Antibody Fv variants against ferredoxin VI

The starting design is an antibody Fv that sits on an acidic helix and its neighbouring loops in ferredoxin VI from Caulobacteraceae. All structures and outcomes here are computed predictions, not measurements.

Target sequence: MPAVTFIQTDGTRQIVRIQAGASLMEAAVRAGVPGIEAKCRGGCACVTCHVYIEPHWRSELGAPSAMEESMLDFTAAVDARSRLSCQVRVTRACHGLIVQVPAEQRVLGL

Starting design: VH: QVQLKQSGPGLVQPSQSLSITCTVSGFSLTLFNVHWVRQSPGKGLEWLGVIYAIGIAEYNTPFTSRLSINKDNSKSQVFFKMNSLQSNDTAIYYCARNEFGSPRTLGYWGQGTLVTVSA VL: DILLTQSPVILSVSPGERVSFSCRASQSIGTNLHWYQQRTNGSPRLLIKYATESVSGIPSRFSGSGSGTDFTLSINSVESEDIADYYCQQRGNGLMTFGAGTKLELK

The predicted pose of the binder on its target:
């Protein structure tokens, strides 16, 4: 099973082994990774699953879809590394993936 | 090819409303956000707001009370409406879409709509 | 709001010279800084994204550097077609803002 490392803003690291084919968000939530939530159940509507992944991983993870890109514009603290973890599927080739967790997530208000 | 085409220039009387239609092609409004930016001699480039793919609009703080952005996905049209125009609202108004893979950039721009508010 | 301050207001150079444009942010924005060119009577054109990243279709003589609060756009050998206004832009922490621009002209 591919191993993925989640890194918090304080440098805390958590190694999570993920079933190939699972979404990165589902695995992070099951493992209790702080700062990643599934409030929209992967629907790209609430953007609580924002993470940073180095762009060179796009050959393994695929590029963001048009919908993911549009919802990333709605998220807090977006940069060139930004992804929505609910839209990232893990394959065996993703072993050693480093995922940085942002300090905050934008939450859709009432 | 991605294109944004804006309705033509306008002469607006003081305190009246401005309406601009941005018609898009080469992409779907259900998948991409559309931003509005104006350019004036006194203030340069000013971001006015955005309509998100999901239909939520967000406005720059000074314009919240008088700006409305809406869209019709099936017609590929974004509607910009601003009320209570004054002479300092004279500007070129643009609609724009993000660069592919770069959500906070503006890679595709309309041709601009010159709006003159008469004195 | 994050203020972007561009300097100088005007750059006058000869063809073939190297030129640099400065943009300073009022607070750290990481690499969330983008550069645009606008020729007379034209719409803005994205040149550099995320401080340093190239944009498809942009000549390689354009490059960007910097992070945090200090950012630079460079043209390593100015051509006559580069006569334009240059703007920086950010949207790192909410509202989108632009610098006031730097005009590039030939001597």
């Amino acid at each position: 099973m591919p191993a993925v490392t989640f890194i918090q803003t304080d440098g805390t690291r958590q190694i999570v082994r993920i079933q190939a084919g699972a979404s990165l968000m589902e695995a992070a939530v099951r493992a209790g990774v702080p700062g990643i939530e599934a409030k929209c159940r992967g629907g790209c509507a609430c953007v609580t699953c924002h993470v940073y992944i180095e762009p060179h991983w796009r050959s393994e993870l695929g590029a963001p879809s048009a919908m993911e890109e549009s919802m990333l514009d709605f998220t807090a603290a977006v940069d060139a590394r930004s992804r929505l973890s609910c839209q990232v599927r893990v394959t065996r080739a993703c072993h050693g993936l480093i995922v940085q967790v942002p300090a905050e997530q934008r939450v859709l208000g009432l | 090819q991605v294109q944004l085409k804006q309705s033509g220039p306008g002469l607006v009387q003081p305190s009246q409303s401005l309406s601009i239609t941005c018609t898009v092609s080469g992409f779907s409004l259900t998948l991409f956000n559309v931003h509005w930016v104006r350019q004036s001699p006194g203030k340069g480039l000013e971001w006015l707001g955005v309509i998100y793919a999901i239909g939520i609009a967000e406005y720059n703080t000074p314009f919240t009370s008088r700006l409305s952005i809406n869209k019709d996905n099936s017609k590929s049209q974004v509607f910009f409406k601003m009320n209570s125009l004054q002479s300092n609202d004279t500007a070129i108004y643009y609609c724009a879409r993000n660069e592919f893979g770069s959500p906070r950039t503006l890679g595709y721009w309309g041709q601009g709509t010159l709006v003159t508010v008469s004195a | 709001d994050i203020l972007l301050t561009q300097s100088p207001v005007i750059l006058s150079v000869s063809p073939g010279e190297r030129v640099s444009f400065s943009c300073r942010a009022s607070q750290s924005i990481g690499t969330n800084l983008h550069w645009y060119q606008q020729r007379t009577n034209g719409s803005p054109r994205l040149l550099i994204k995320y401080a340093t990243e190239s944009v498809s279709g942009i000549p390689s003589r354009f490059s960007g550097s910097g992070s945090g609060t200090d950012f630079t756009l460079s043209i390593n050998s100015v051509e006559s077609e580069d006569i334009a206004d240059y703007y920086c832009q950010q949207r790192g922490n909410g509202l989108m803002t632009f610098g006031a621009g730097t005009k590039l002209e030939l001597k």

Binder residues carry H: or L: for the heavy or light chain, and target residues have no prefix. Numbering is sequential along each chain and follows no antibody scheme.

Asp73 lies at the centre of the site, hydrogen-bonded to H:Asn33 and H:His35 and salt-bridged to H:Arg104 and L:Arg91. CDR-H1 covers Ala66 and Ser70, CDR-H2 meets Met71 and Phe74, and CDR-H3 stretches from Glu69 to Val78. The light chain also rests against Asp79 and Ala80.

The first variant is H:Pro103Ile in CDR-H3, where the proline lies against Leu72, Asp73 and Val78. It is predicted to bind far better than the start and becomes the incumbent. The isoleucine keeps Leu72 and Val78 and reaches Glu69. A branched aliphatic side chain probably fits this hydrophobic patch better, and removing the proline ring may also relax the loop.

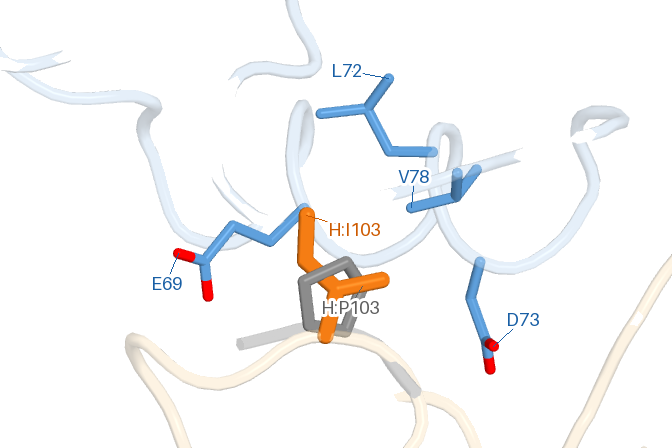
H:Pro103Ile beside Glu69, Leu72, Asp73 and Val78, with the old side chain gray, the new one orange and target residues blue. In every panel, a dashed line is a polar contact in that particular model; the discussion ignores those that don't recur across predictions.

Next door, H:Arg104Leu replaces an arginine that pairs with Asp73, touches Val78 and hydrogen-bonds to the backbone of Asp73 and Thr75. The variant underperforms in silico and is dropped. Leucine offers only packing, against Val78 and Asp79, and the hydrogen bonds from H:Leu31 to Ser70 and L:Asn32 to Val78 disappear. A bulky nonpolar group may sit poorly beside this acidic loop.

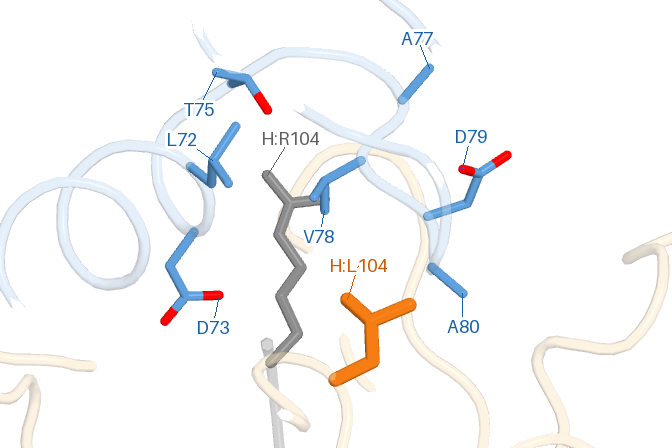
H:Arg104Leu with Asp73, Thr75, Val78 and Asp79.

H:Arg104Thr takes the same arginine away from Asp73, Thr75 and Val78. Predicted affinity is about unchanged, so the incumbent stays. Threonine touches only Val78, and the L:Asn32 hydrogen bond survives. The arginine's polar contacts apparently bring little net benefit, which suggests that leucine's trouble comes from its own fit.

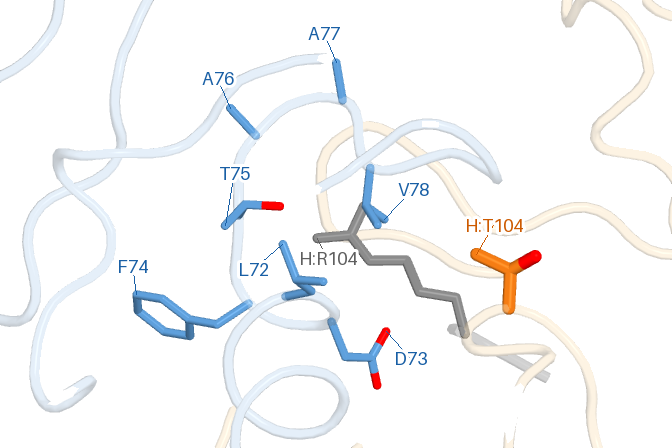
H:Arg104Thr with the target stretch from Leu72 to Val78.

H:Asn98Arg changes a CDR-H3 residue that has no lasting contact with the target. The change is expected to enhance affinity and is carried forward. The arginine forms a salt bridge with Glu69 and hydrogen-bonds to Ser70 and the Ala66 backbone. Its length and charge likely let it engage a helix that asparagine cannot reach, outweighing some packing lost by H:Phe100 and H:Ile103.

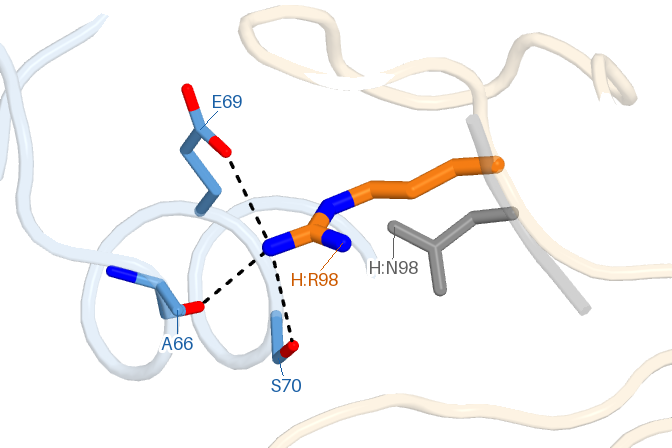
H:Asn98Arg with Ala66, Glu69 and Ser70.

In CDR-L1, L:Asn32Ile replaces an amide that hydrogen-bonds to the Val78 backbone and leans on Asp79. The variant is level with the incumbent in silico and is not kept. Isoleucine retains the Asp79 contact without the hydrogen bond, so that bond seems dispensable here.

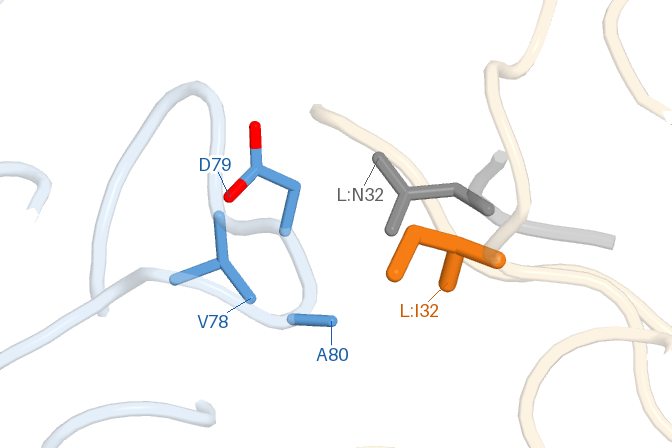
L:Asn32Ile with Val78, Asp79 and Ala80.

One variant combines H:Glu58Phe and H:Phe100Arg. The CDR-H2 glutamate is salt-bridged to Arg106, while the CDR-H3 phenylalanine now has no consistent partner on the target. The pair is predicted to bind better and becomes the incumbent. H:Phe58 lies against Gly109, and H:Arg100 pairs with Glu69, touches Ala66 and hydrogen-bonds to the Pro64 backbone. Meanwhile H:Asn33 and H:His35 lose their bonds to Asp73. More positive charge plausibly suits the acidic site, but this variant cannot apportion the gain between the changes.

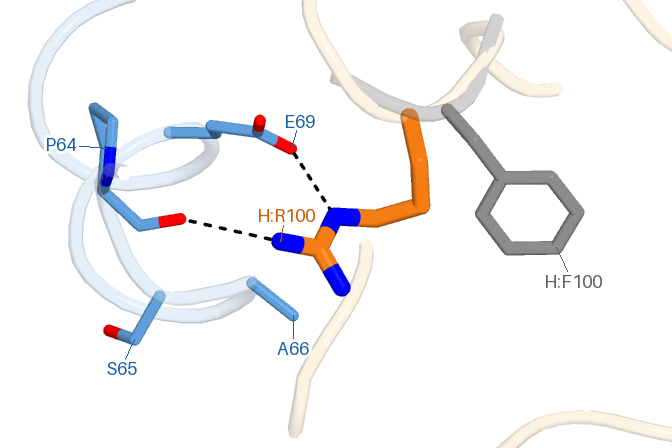
H:Phe100Arg with Pro64, Ser65, Ala66 and Glu69.

L:Ile29Val shortens a CDR-L1 side chain that does not engage the target. No real shift in affinity is expected, and isoleucine stays. Valine also remains out of contact, which probably explains the indifference.

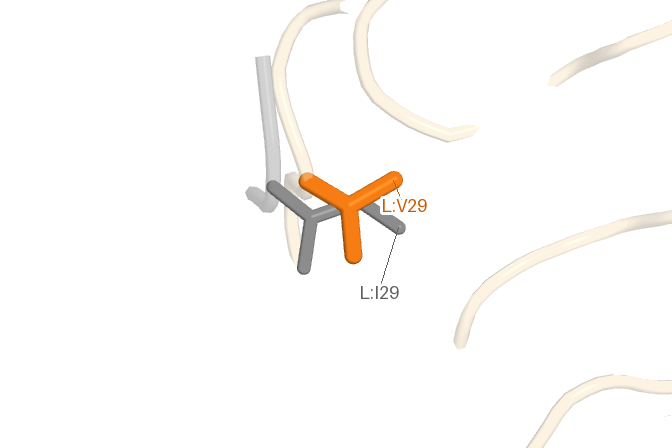
L:Ile29Val, with no target residue near enough to draw.

L:Asn93Met alters a CDR-L3 residue that only grazes Ala76, Arg106 and Leu108. The variant is predicted to bind about as well as the incumbent and is set aside. Methionine settles against Ala76, apparently too small a contact to matter.

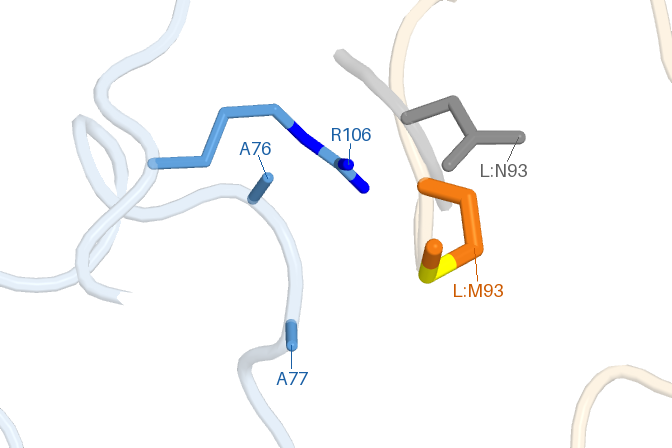
L:Asn93Met with Ala76, Ala77 and Arg106.

L:Gly94Thr adds a side chain where glycine just brushes Leu108. In silico it makes little difference, so glycine remains. Threonine finds no stable partner, although L:Asn93 gains a hydrogen bond to the Ala77 backbone. The position looks peripheral.

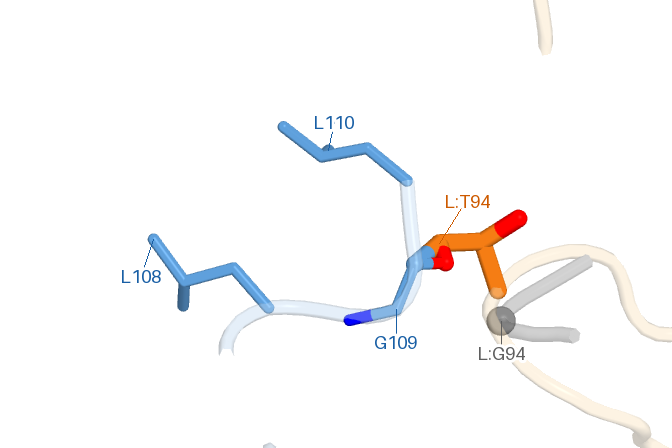
L:Gly94Thr with Leu108, Gly109 and Leu110.

H:Arg98Leu comes together with L:Tyr50Met. The arginine engages Ala66, Glu69 and Ser70, and the CDR-L2 tyrosine rests on Ala80. The combination is expected to reduce affinity, and neither change is kept. L:Met50 still meets Ala80, whereas H:Leu98 merely touches Glu69, with no salt bridge or hydrogen bonds. Given the earlier gain from H:Asn98Arg, losing the arginine is the likelier cause, though the light-chain change may contribute.

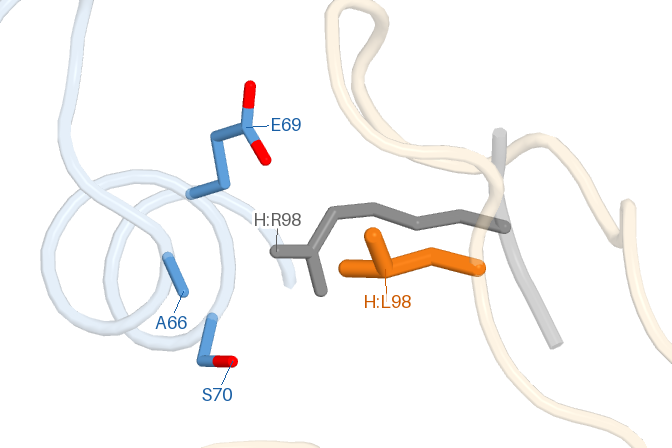
H:Arg98Leu with Ala66, Glu69 and Ser70.

H:Arg100His replaces the arginine that spans Pro64, Ala66 and Glu69. This variant is predicted to bind worse, and the incumbent stands. Histidine holds none of those contacts, probably because it is shorter and mostly uncharged. That supports a role for H:Arg100 in the earlier pair, while leaving the worth of H:Phe58 open.

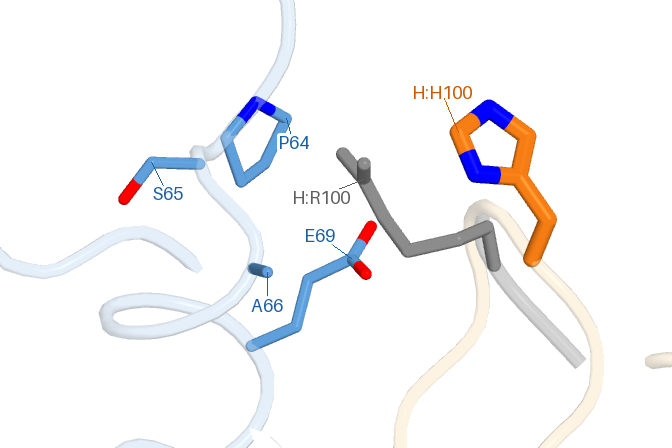
H:Arg100His with Pro64, Ser65, Ala66 and Glu69.

In CDR-L3, L:Arg91Lys exchanges a residue that bonds to both the carboxylate and the backbone of Asp73. Expected affinity stays about the same, and arginine is retained. Lysine preserves the salt bridge but not the backbone bond, and H:Asn33 regains its hydrogen bond to Asp73. Either cation seems adequate.

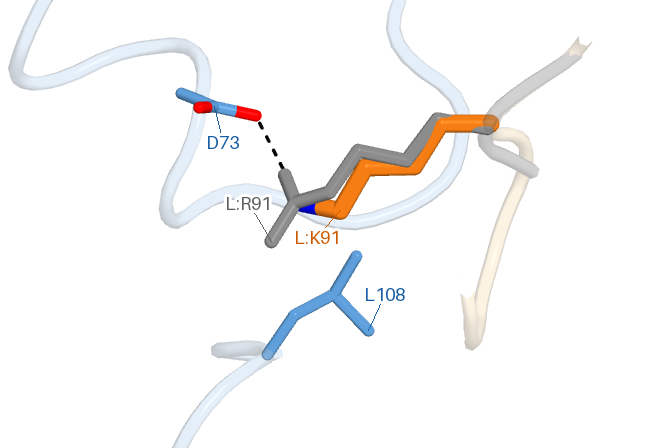
L:Arg91Lys with Asp73 and Leu108.

H:Ile103Val trims the side chain now lying across Glu69, Leu72, Asp73 and Val78. It roughly matches the incumbent in silico and is not adopted. Valine gives up only Glu69, suggesting that covering Leu72 and Val78 matters more than isoleucine's extra reach.

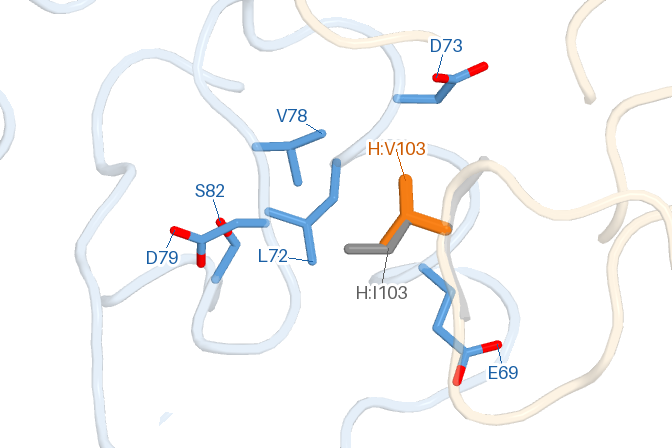
H:Ile103Val with Glu69, Leu72, Asp73 and Val78.

H:Arg104Thr comes up again, now alongside H:Phe58, H:Arg98 and H:Arg100, with the old arginine still contacting Asp73, Thr75 and Val78. Here the change is expected to enhance affinity, and the variant becomes the incumbent. Threonine scarcely reaches Asp73 and Val78, so its own contacts do not explain the gain. Elsewhere, H:His35 recovers its bond to Asp73, H:Phe58 meets Leu108 and L:Arg91 bonds to the Thr75 backbone. With other arginines now anchoring CDR-H3, a small residue may let the surrounding interface settle, which could be why the same change is neutral on the earlier background.

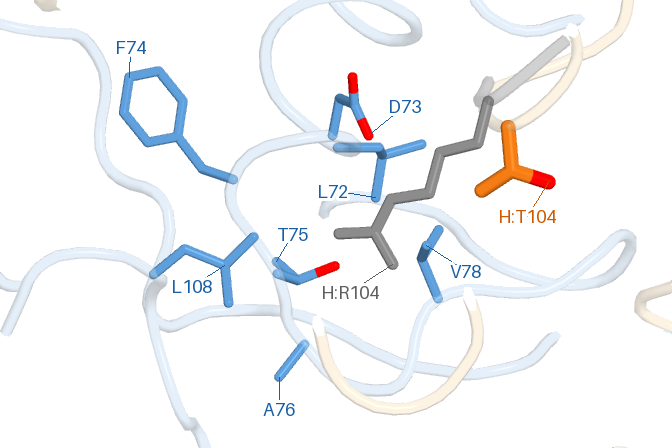
H:Arg104Thr with Asp73, Thr75, Val78 and Leu108.

H:Ile103Gly is paired with L:Gly92Ile. The isoleucine covers Glu69, Leu72, Asp73 and Val78, while the CDR-L3 glycine only skims Ala76. The variant underperforms by a wide margin in silico and is discarded. H:Gly103 keeps just a trace of contact with Asp73, L:Ile92 gains nothing at Ala76, and L:Asn32 and L:Arg91 lose hydrogen bonds to the target loop's backbone. Uncovering the hydrophobic patch is a likely cost, but added bulk in CDR-L3 could also disturb the light chain, and the two effects are not separated.

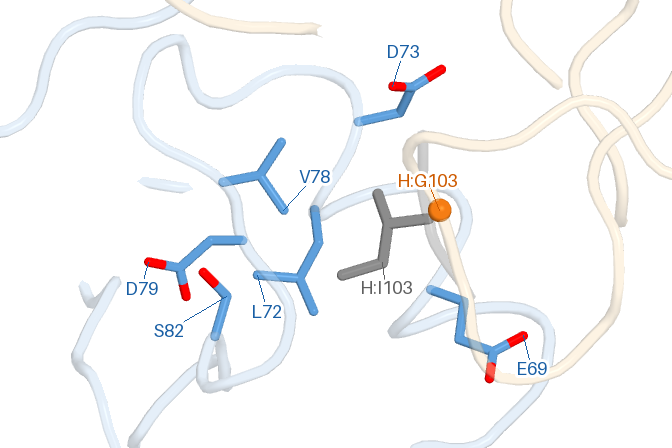
H:Ile103Gly with Glu69, Leu72, Asp73 and Val78.

The best design overall carries H:Glu58Phe, H:Asn98Arg, H:Phe100Arg, H:Pro103Ile and H:Arg104Thr, with the light chain unchanged. It is predicted to bind far better than the start, and its interface is modelled with confidence.

Final design: VH: QVQLKQSGPGLVQPSQSLSITCTVSGFSLTLFNVHWVRQSPGKGLEWLGVIYAIGIAFYNTPFTSRLSINKDNSKSQVFFKMNSLQSNDTAIYYCARRERGSITTLGYWGQGTLVTVSA VL: DILLTQSPVILSVSPGERVSFSCRASQSIGTNLHWYQQRTNGSPRLLIKYATESVSGIPSRFSGSGSGTDFTLSINSVESEDIADYYCQQRGNGLMTFGAGTKLELK

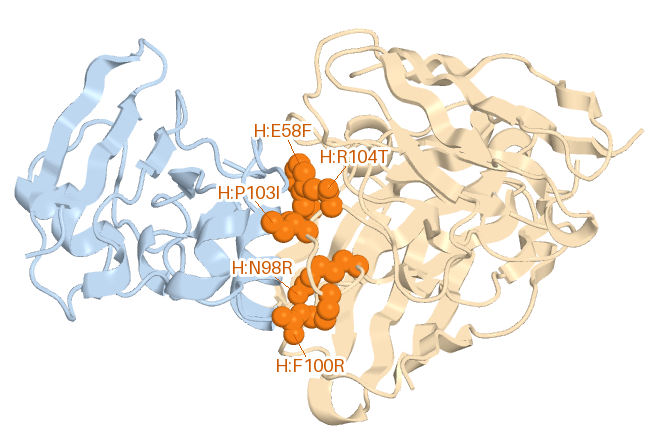
The whole final complex, with the target pale blue, the binder pale orange and side chains that differ from the start as orange spheres.

For this target, the predictions favor a CDR-H3 that combines hydrophobic packing with well-placed positive charge. That means isoleucine or valine at H:103 over Leu72 and Val78, and arginines at H:98 and H:100 reaching Glu69 and the nearby backbone. Charge is not rewarded everywhere: in the later background, a small threonine at H:104 is preferred to an arginine salt-bridged to Asp73. Asp73 keeps a cationic partner at L:91, where lysine serves about as well as arginine in the background tried. H:Phe58 against Leu108 and Gly109 is compatible with the gains, though never tested alone, and the changes tried at L:29, L:32, L:93 and L:94 matter little. The predictions disfavor leucine at H:104 and histidine at H:100 and, on the less direct evidence of paired changes, leucine at H:98 and glycine at H:103.